The target is a C-type lectin domain from a laurasiatherian mammal. The binding site covers a helix, a neighbouring strand near the C-terminus and the surrounding loops.

Target sequence: MACQKRPSGHLVSVLSGAEGSFVASLVKNNLKTLSDVWIGLHDPTEGSEPNASGWEWSSTDVLNYVAWERNPATVSNPGYCGSLSRSSGYLRWRDYNCYVKLPYVCKFKD

Starting nanobody (VHH): QVQLQESGGGLVQAGDSLRLSCAASGRPVSTLGMGWFRQAPGKEREFVAASWTTTTYADSVKGRFTISRNNAKNTVYLQMNSLKPEDTAVYYCVALSLGYDYSLNVLVIELYWGQGTQVTVSS

The two are predicted to dock like this:
Amino acid sequence: MACQKRPSGHLVSVLSGAEGSFVASLVKNNLKTLSDVWIGLHDPTEGSEPNASGWEWSSTDVLNYVAWERNPATVSNPGYCGSLSRSSGYLRWRDYNCYVKLPYVCKFKD
Amino acid sequence: QVQLQESGGGLVQAGDSLRLSCAASGRPVSTLGMGWFRQAPGKEREFVAASWTTTTYADSVKGRFTISRNNAKNTVYLQMNSLKPEDTAVYYCVALSLGYDYSLNVLVIELYWGQGTQVTVSS
């Protein structure tokens, strides 16, 4: 399990525009990758809830702030995991195939 | 792997100065990106200052707050001058580490958060 080396570890959640900009800058400056980057966003209902309402943070933070590059409910064959979109400068989210190996961001709380 | 302990918060009057400390253990701060966030009651957590590749500040604190470190003490500081009631918040220290997931053969960004220290600025 990613990020589970401590009980408080989770894939990062993005709960505001300021936090999103911060995480984007970390990815841009530290990973030097040509790929998307995993965050803790996923849809365990695999699209069975209308209007993309099945998406949630693995951290269990409330999903109020959204930054989708495109609404996954409008996609005919969506992925069910969420990534930071490289083409958006990591500021927007993309529904993505959960089985792709990507770099990722962990958050650990005390 | 990394633990952070904030201290130095308290109740002060507007115009006062206060220095927050963040003692790190587990890793030298010289190998980490370090920063500060804050969260006021009923508001979302906001960025304050960071010393990652460069030093940056939120617009609301530029010129008043300074981030610094003492590598020998493994400690990071936030010097807060000319405090305002709007600066009232819980202040969190954050550490950035680059890791590697050998099972997936990918790089990982690891963020470690402290428990926070309360700063209250009375008018």

All structures and binding outcomes described here are computed, not measured. Residues are numbered sequentially along each chain, and each round is compared with the parent sequence, the best design up to that point.

## Round 1: W52Y

The binder's W52, in CDR2, rests on target helix residues F22 and L26. Tyrosine is predicted to be neutral, so the parent sequence stays. Y52 instead hydrogen-bonds to target N30, perhaps offsetting the lost packing.

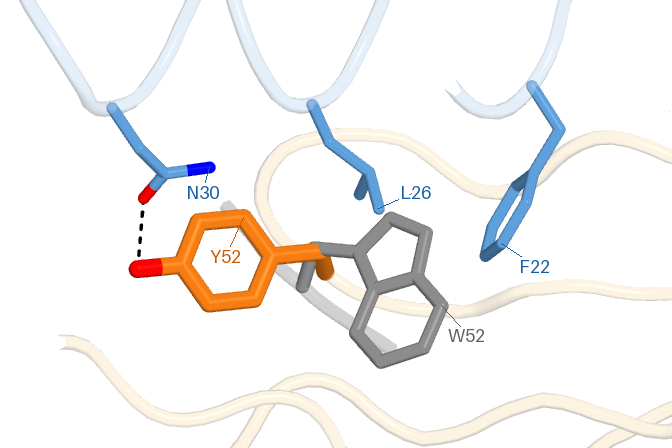
W52Y beside target F22, L26 and N30, with the old side chain gray, the new one orange and target residues blue. Here and below, any dashes link polar atoms that lie close in one sampled model; the text goes by what most predictions agree on, which may be fewer bonds.

## Round 2: D101V

In CDR3, D101 lies against target Y104 and hydrogen-bonds to it. Predicted affinity falls sharply with valine, and the variant cannot be placed reliably. Valine's side chain cannot hydrogen-bond, which suggests that this polar contact matters.

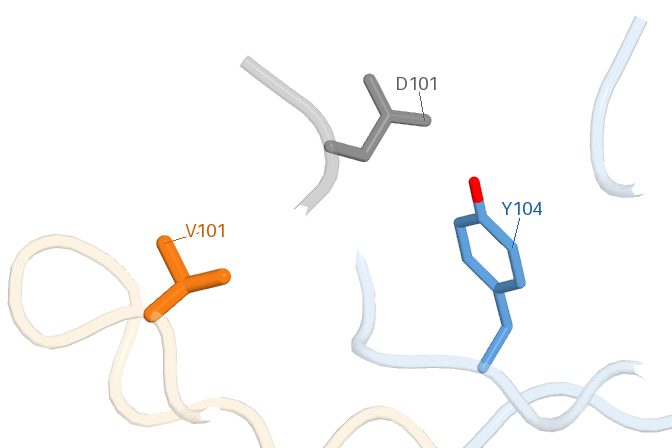
D101V laid onto the parent pose, near target Y104.

## Round 3: L111I+Y112V

L111 touches target L26 and pairs its backbone with target C106 and F108, while Y112 covers F108 and hydrogen-bonds to target K5. The variant ranks lower. I111 keeps leucine's contacts and adds target V105, but V112 only grazes the target, making the missing tyrosine the likelier cause.

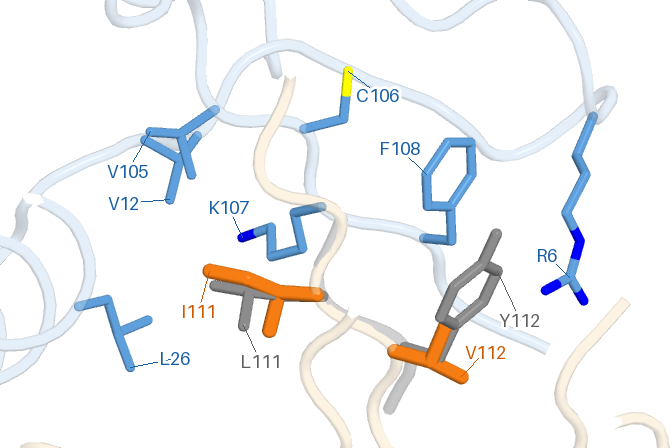
L111I+Y112V among target R6, L26, V105 and F108.

## Round 4: L98M+Y112T

This pair replaces L98, which leans on target N30, and Y112, the partner of target K5 and F108. It is predicted to bind far worse. No dependable pose emerges; threonine may be too short to replace the ring, though methionine could also contribute.

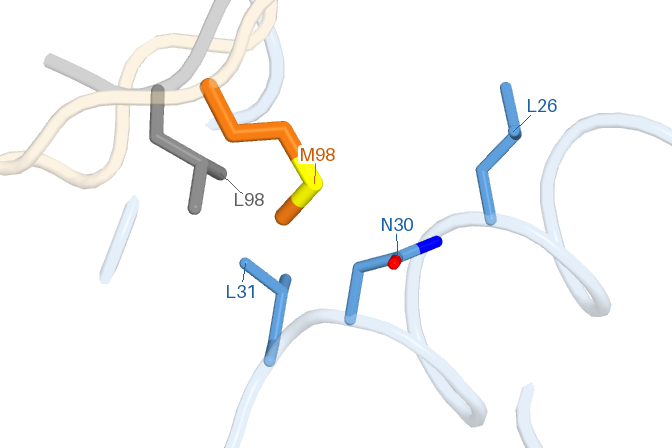
L98M near target L26, N30 and L31.

## Round 5: E110V+L111W

E110 forms a salt bridge with target K5 and touches target F108, while L111 faces target L26. Together the substitutions are predicted to be strongly deleterious. The new contacts are uncertain. Valine cannot form the salt bridge, but its effect cannot be separated from tryptophan's.

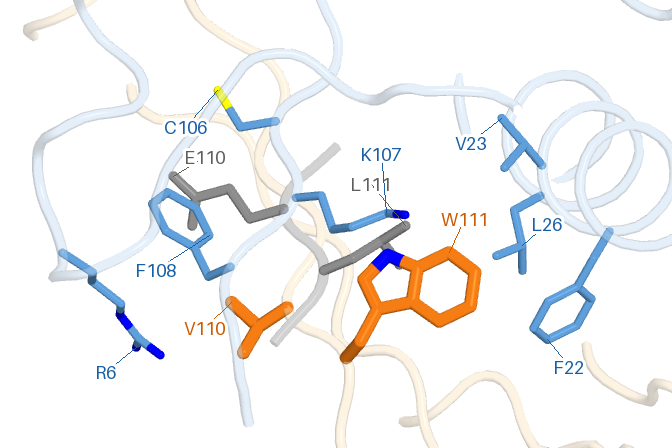
E110V+L111W with target F22, V23, L26 and F108.

## Round 6: Y112I

Here Y112, which contacts target K5 and F108, changes alone. Predicted affinity falls. Although the pose is unresolved, the result suggests that a branched hydrophobic side chain cannot stand in for tyrosine's flat ring and hydroxyl.

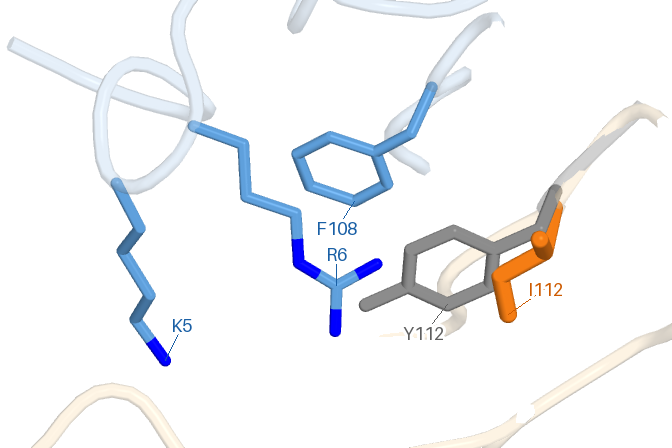
Y112I beside target K5, R6 and F108.

## Round 7: L107A+L111R

Binder L107 meets target L31 and pairs its backbone with target Y104, while L111 sits against target L26. The variant ranks far lower and has no trustworthy pose. Arginine probably pays for bringing a charge into hydrophobic surroundings, though alanine's share is unknown.

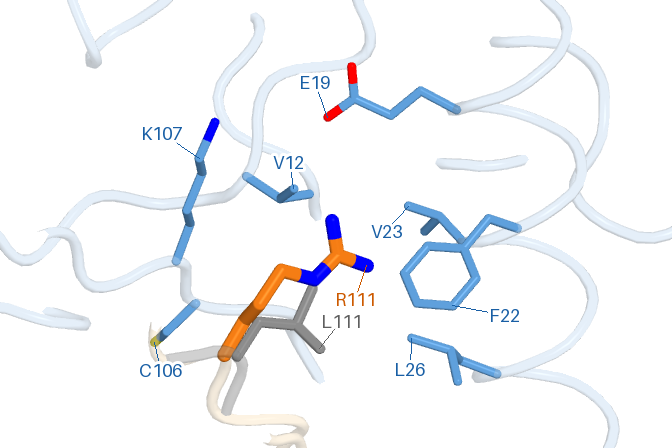
L111R laid onto the parent pose, among target V12, F22, V23 and L26.

## Round 8: E110F+Y112L

E110 and Y112 both engage target K5 and F108. With both replaced, the nanobody is predicted to bind worse. Its placement is uncertain, but neither new side chain can offer the lysine a polar partner, a plausible cost.

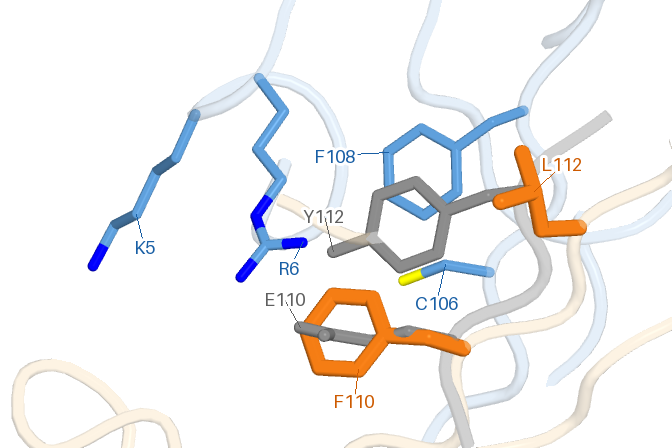
E110F+Y112L near target K5, R6 and F108.

## Round 9: V108L+Y112H

V108 rests against target Y104, and Y112 against target F108 and K5. Predicted affinity falls steeply. Without a reliable model of the complex, contacts cannot explain the size of the drop or assign it to either substitution.

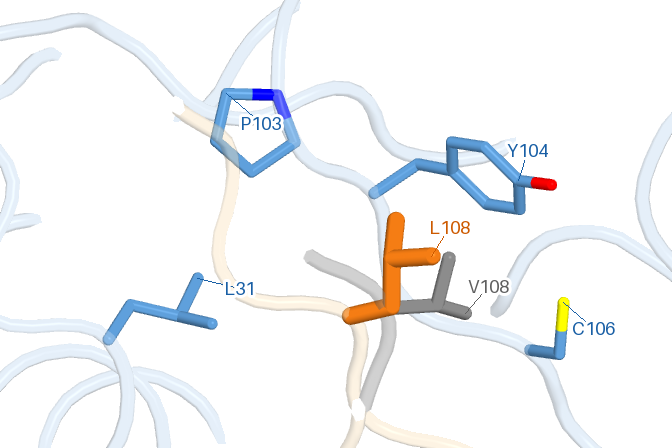
V108L laid onto the parent pose, near target P103, Y104 and C106.

## Round 10: W52F+L107D

W52 covers target F22 and L26, while L107 touches target L31 and bonds to the backbone of target Y104. The pair is predicted to be beneficial and enters the parent sequence. F52 and D107 keep the same partners, so contacts do not explain the gain. The smaller ring may fit better, or aspartate may suit a site bordered by lysines.

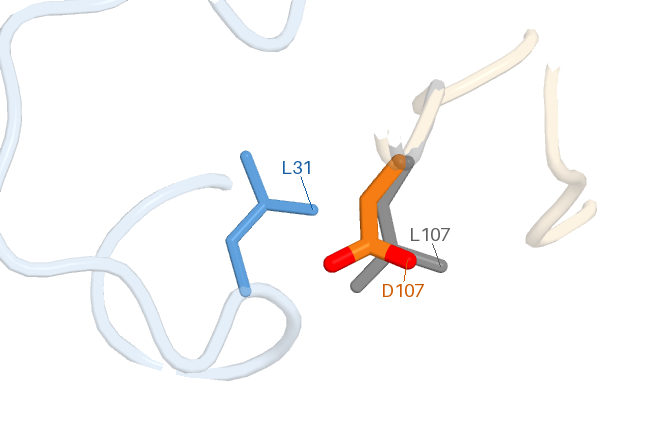
L107D beside target L31.

## Round 11: V108I+E110R

V108 contacts target Y104, and E110 pairs with the charge of target K5. This variant ranks lower than the new parent sequence. I108 still meets Y104 and R110 still touches target F108, but the salt bridge is gone, pointing to the charge reversal as the likely cause.

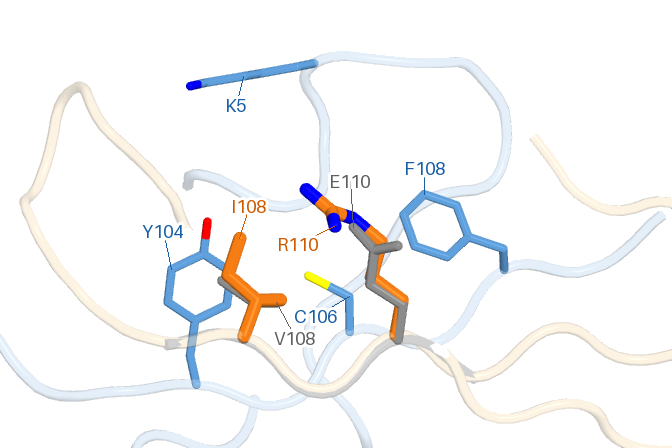
V108I+E110R with target K5, Y104 and F108.

## Round 12: L96T+L111W

Both of these CDR3 leucines lie against target L26. The variant is predicted to bind better and becomes the parent sequence. T96 touches target F22 as well as L26, and W111 keeps the backbone pairing while reaching target V12, F22, V23, L26 and K107. Target N30 now meets binder I109 instead of L98.

Broader helix coverage may explain the gain, though neither substitution is isolated. Tryptophan can evidently fit here, which casts suspicion on E110V in round 5.

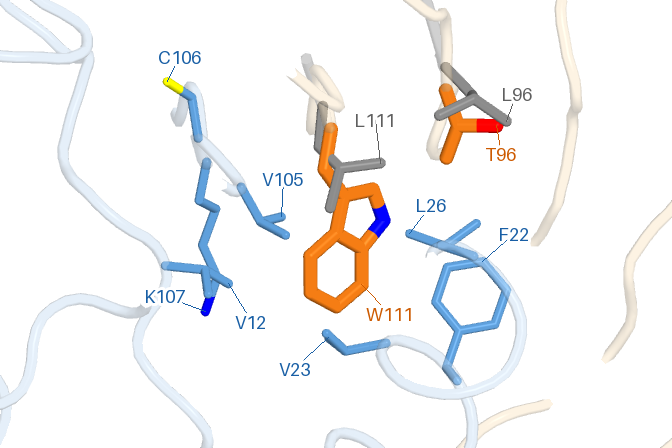
L96T+L111W among target V12, F22, V23, L26 and K107.

## Round 13: W111I

W111 spreads across the target from V12 and the helix to K107. Predicted affinity rises with isoleucine, which is carried forward. I111 retains the backbone bonds, and its side chain touches just target L26 and V105. Target F22 gains binder V94 as a neighbour and loses binder F47, while binder R45 is no longer near the like charges of target K107 and K109. A compact side chain may let the whole interface settle better, even though it touches less itself.

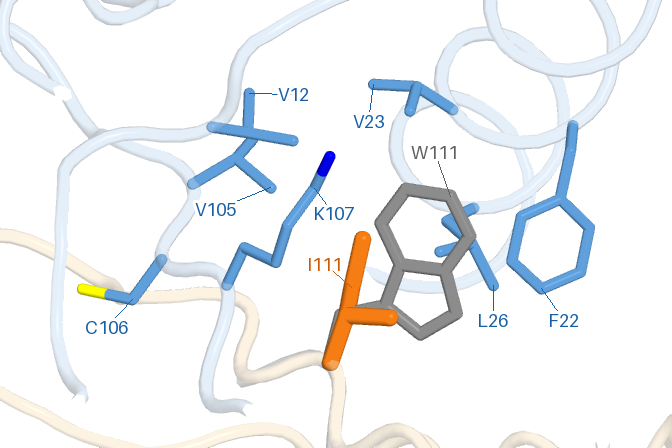
W111I among target F22, V23, L26 and V105.

## Round 14: I109S

I109 nestles among target L26, V27, L31 and V105, with backbone bonds to target Y104 and C106. Serine is predicted to be strongly deleterious. The backbone bonds survive, but S109 does not reach V27, and binder D107 loses L31, although L98 regains target N30. A small polar side chain probably leaves this hydrophobic hollow poorly filled.

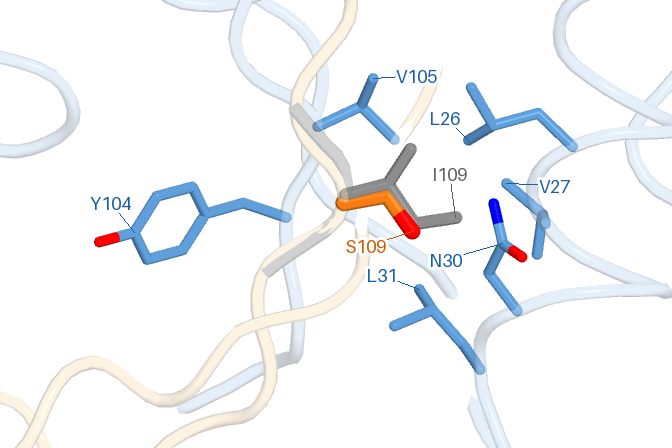
I109S among target L26, V27, L31 and V105.

## Round 15: V94L+V108I

In CDR3, V94 touches target F22 and V108 touches target Y104. Enlarging both leaves the ranking about level and the parent sequence unchanged. Both contacts persist and I108 adds target C106, so these positions seem to tolerate a little more bulk.

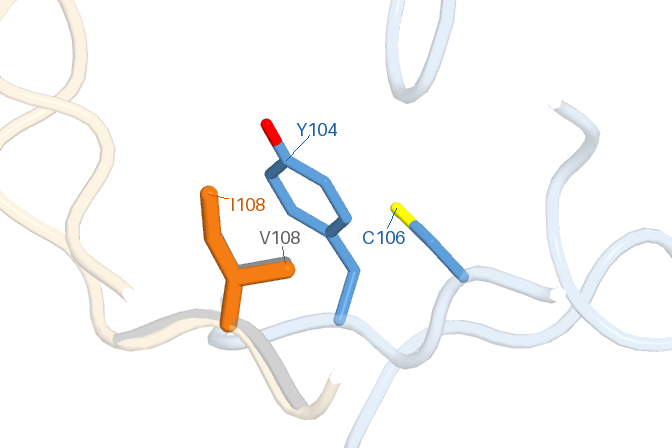
V108I beside target Y104 and C106.

## Round 16: L98I

L98 now only brushes target N30 and L31. The substitution is predicted to be neutral and is not kept. I98 sits more closely against N30, a contact that appears to count for little.

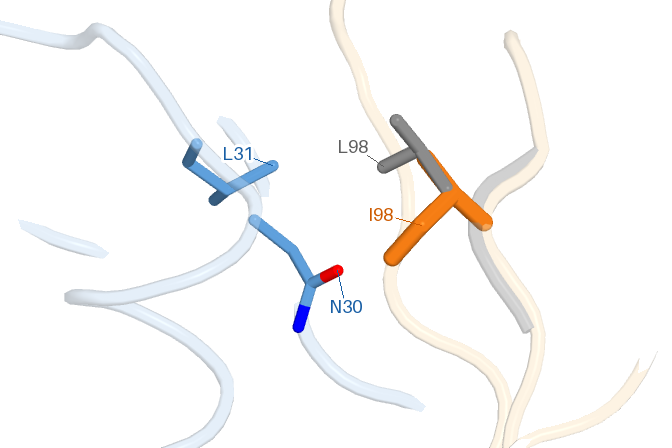
L98I near target N30 and L31.

## Round 17: F52W+V94M

F52 lies on target F22 and L26, and V94 also meets F22. The variant is predicted to bind worse. Both new residues keep those partners, but binder T96 loses F22, suggesting that the larger side chains together crowd this face of the helix.

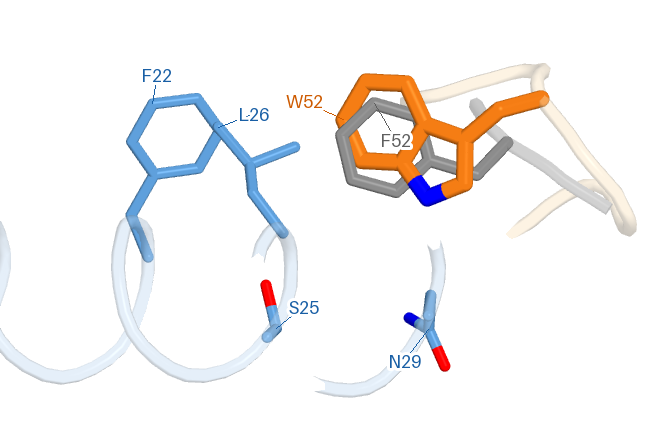
F52W beside target F22, S25, L26 and N29.

## Round 18: L104V+I109V

Binder L104 skims target K101 and Y104, while I109 fills the hollow between helix and strand. Predicted affinity is about unchanged, and the parent sequence stands. V104 remains marginal, and V109 loses target V27 but keeps its other partners. Serine also lost V27, so hydrophobic character probably matters more here than reach.

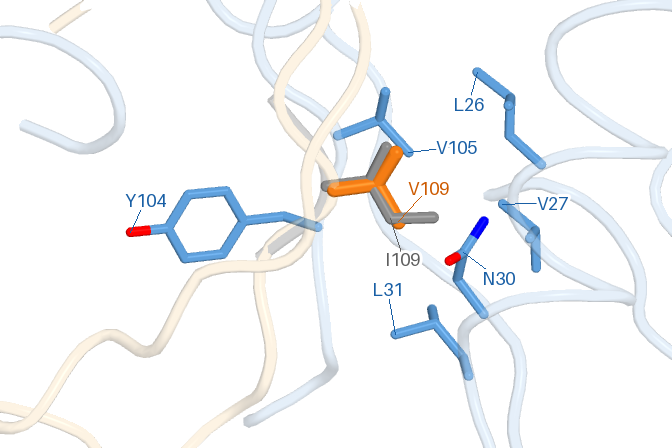
I109V among target L26, V27, L31 and V105.

## The resulting design

The best design comes from round 13 and carries W52F+L96T+L107D+L111I relative to the start. It ranks far higher than the starting nanobody, and its interface is predicted with confidence.

Final sequence: QVQLQESGGGLVQAGDSLRLSCAASGRPVSTLGMGWFRQAPGKEREFVAASFTTTTYADSVKGRFTISRNNAKNTVYLQMNSLKPEDTAVYYCVATSLGYDYSLNVDVIEIYWGQGTQVTVSS

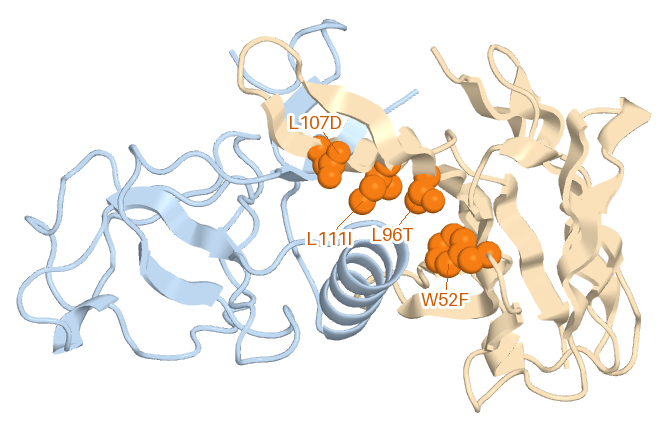
The final complex, with the target pale blue, the binder pale orange and side chains that differ from the start as orange spheres.

## What this target wants

The predictions favor a binder that runs alongside the target's strand, with binder positions 107, 109, 111 and 113 making backbone bonds to target Y104, C106, F108 and D110. The side chains facing the helix do best when hydrophobic: isoleucine or valine at 109, and isoleucine ahead of tryptophan at 111. Over target F22 and L26, the favored combination is binder F52, V94 and T96, although F52 and T96, like D107, were never tested alone.

Around this core, the predictions favor keeping binder D101 for its hydrogen bond to target Y104, E110 for its salt bridge to target K5, and Y112 against target F108. Every variant lacking one of these ranks lower. Y112 no longer hydrogen-bonds to K5 in the final model, so its ring may be the more useful part.

Conservative changes at binder 94, 98, 104 and 108 can be tolerated but show no predicted gain. The models argue against serine at 109 and, less directly, against arginine at 111 or added bulk at 52 and 94 together.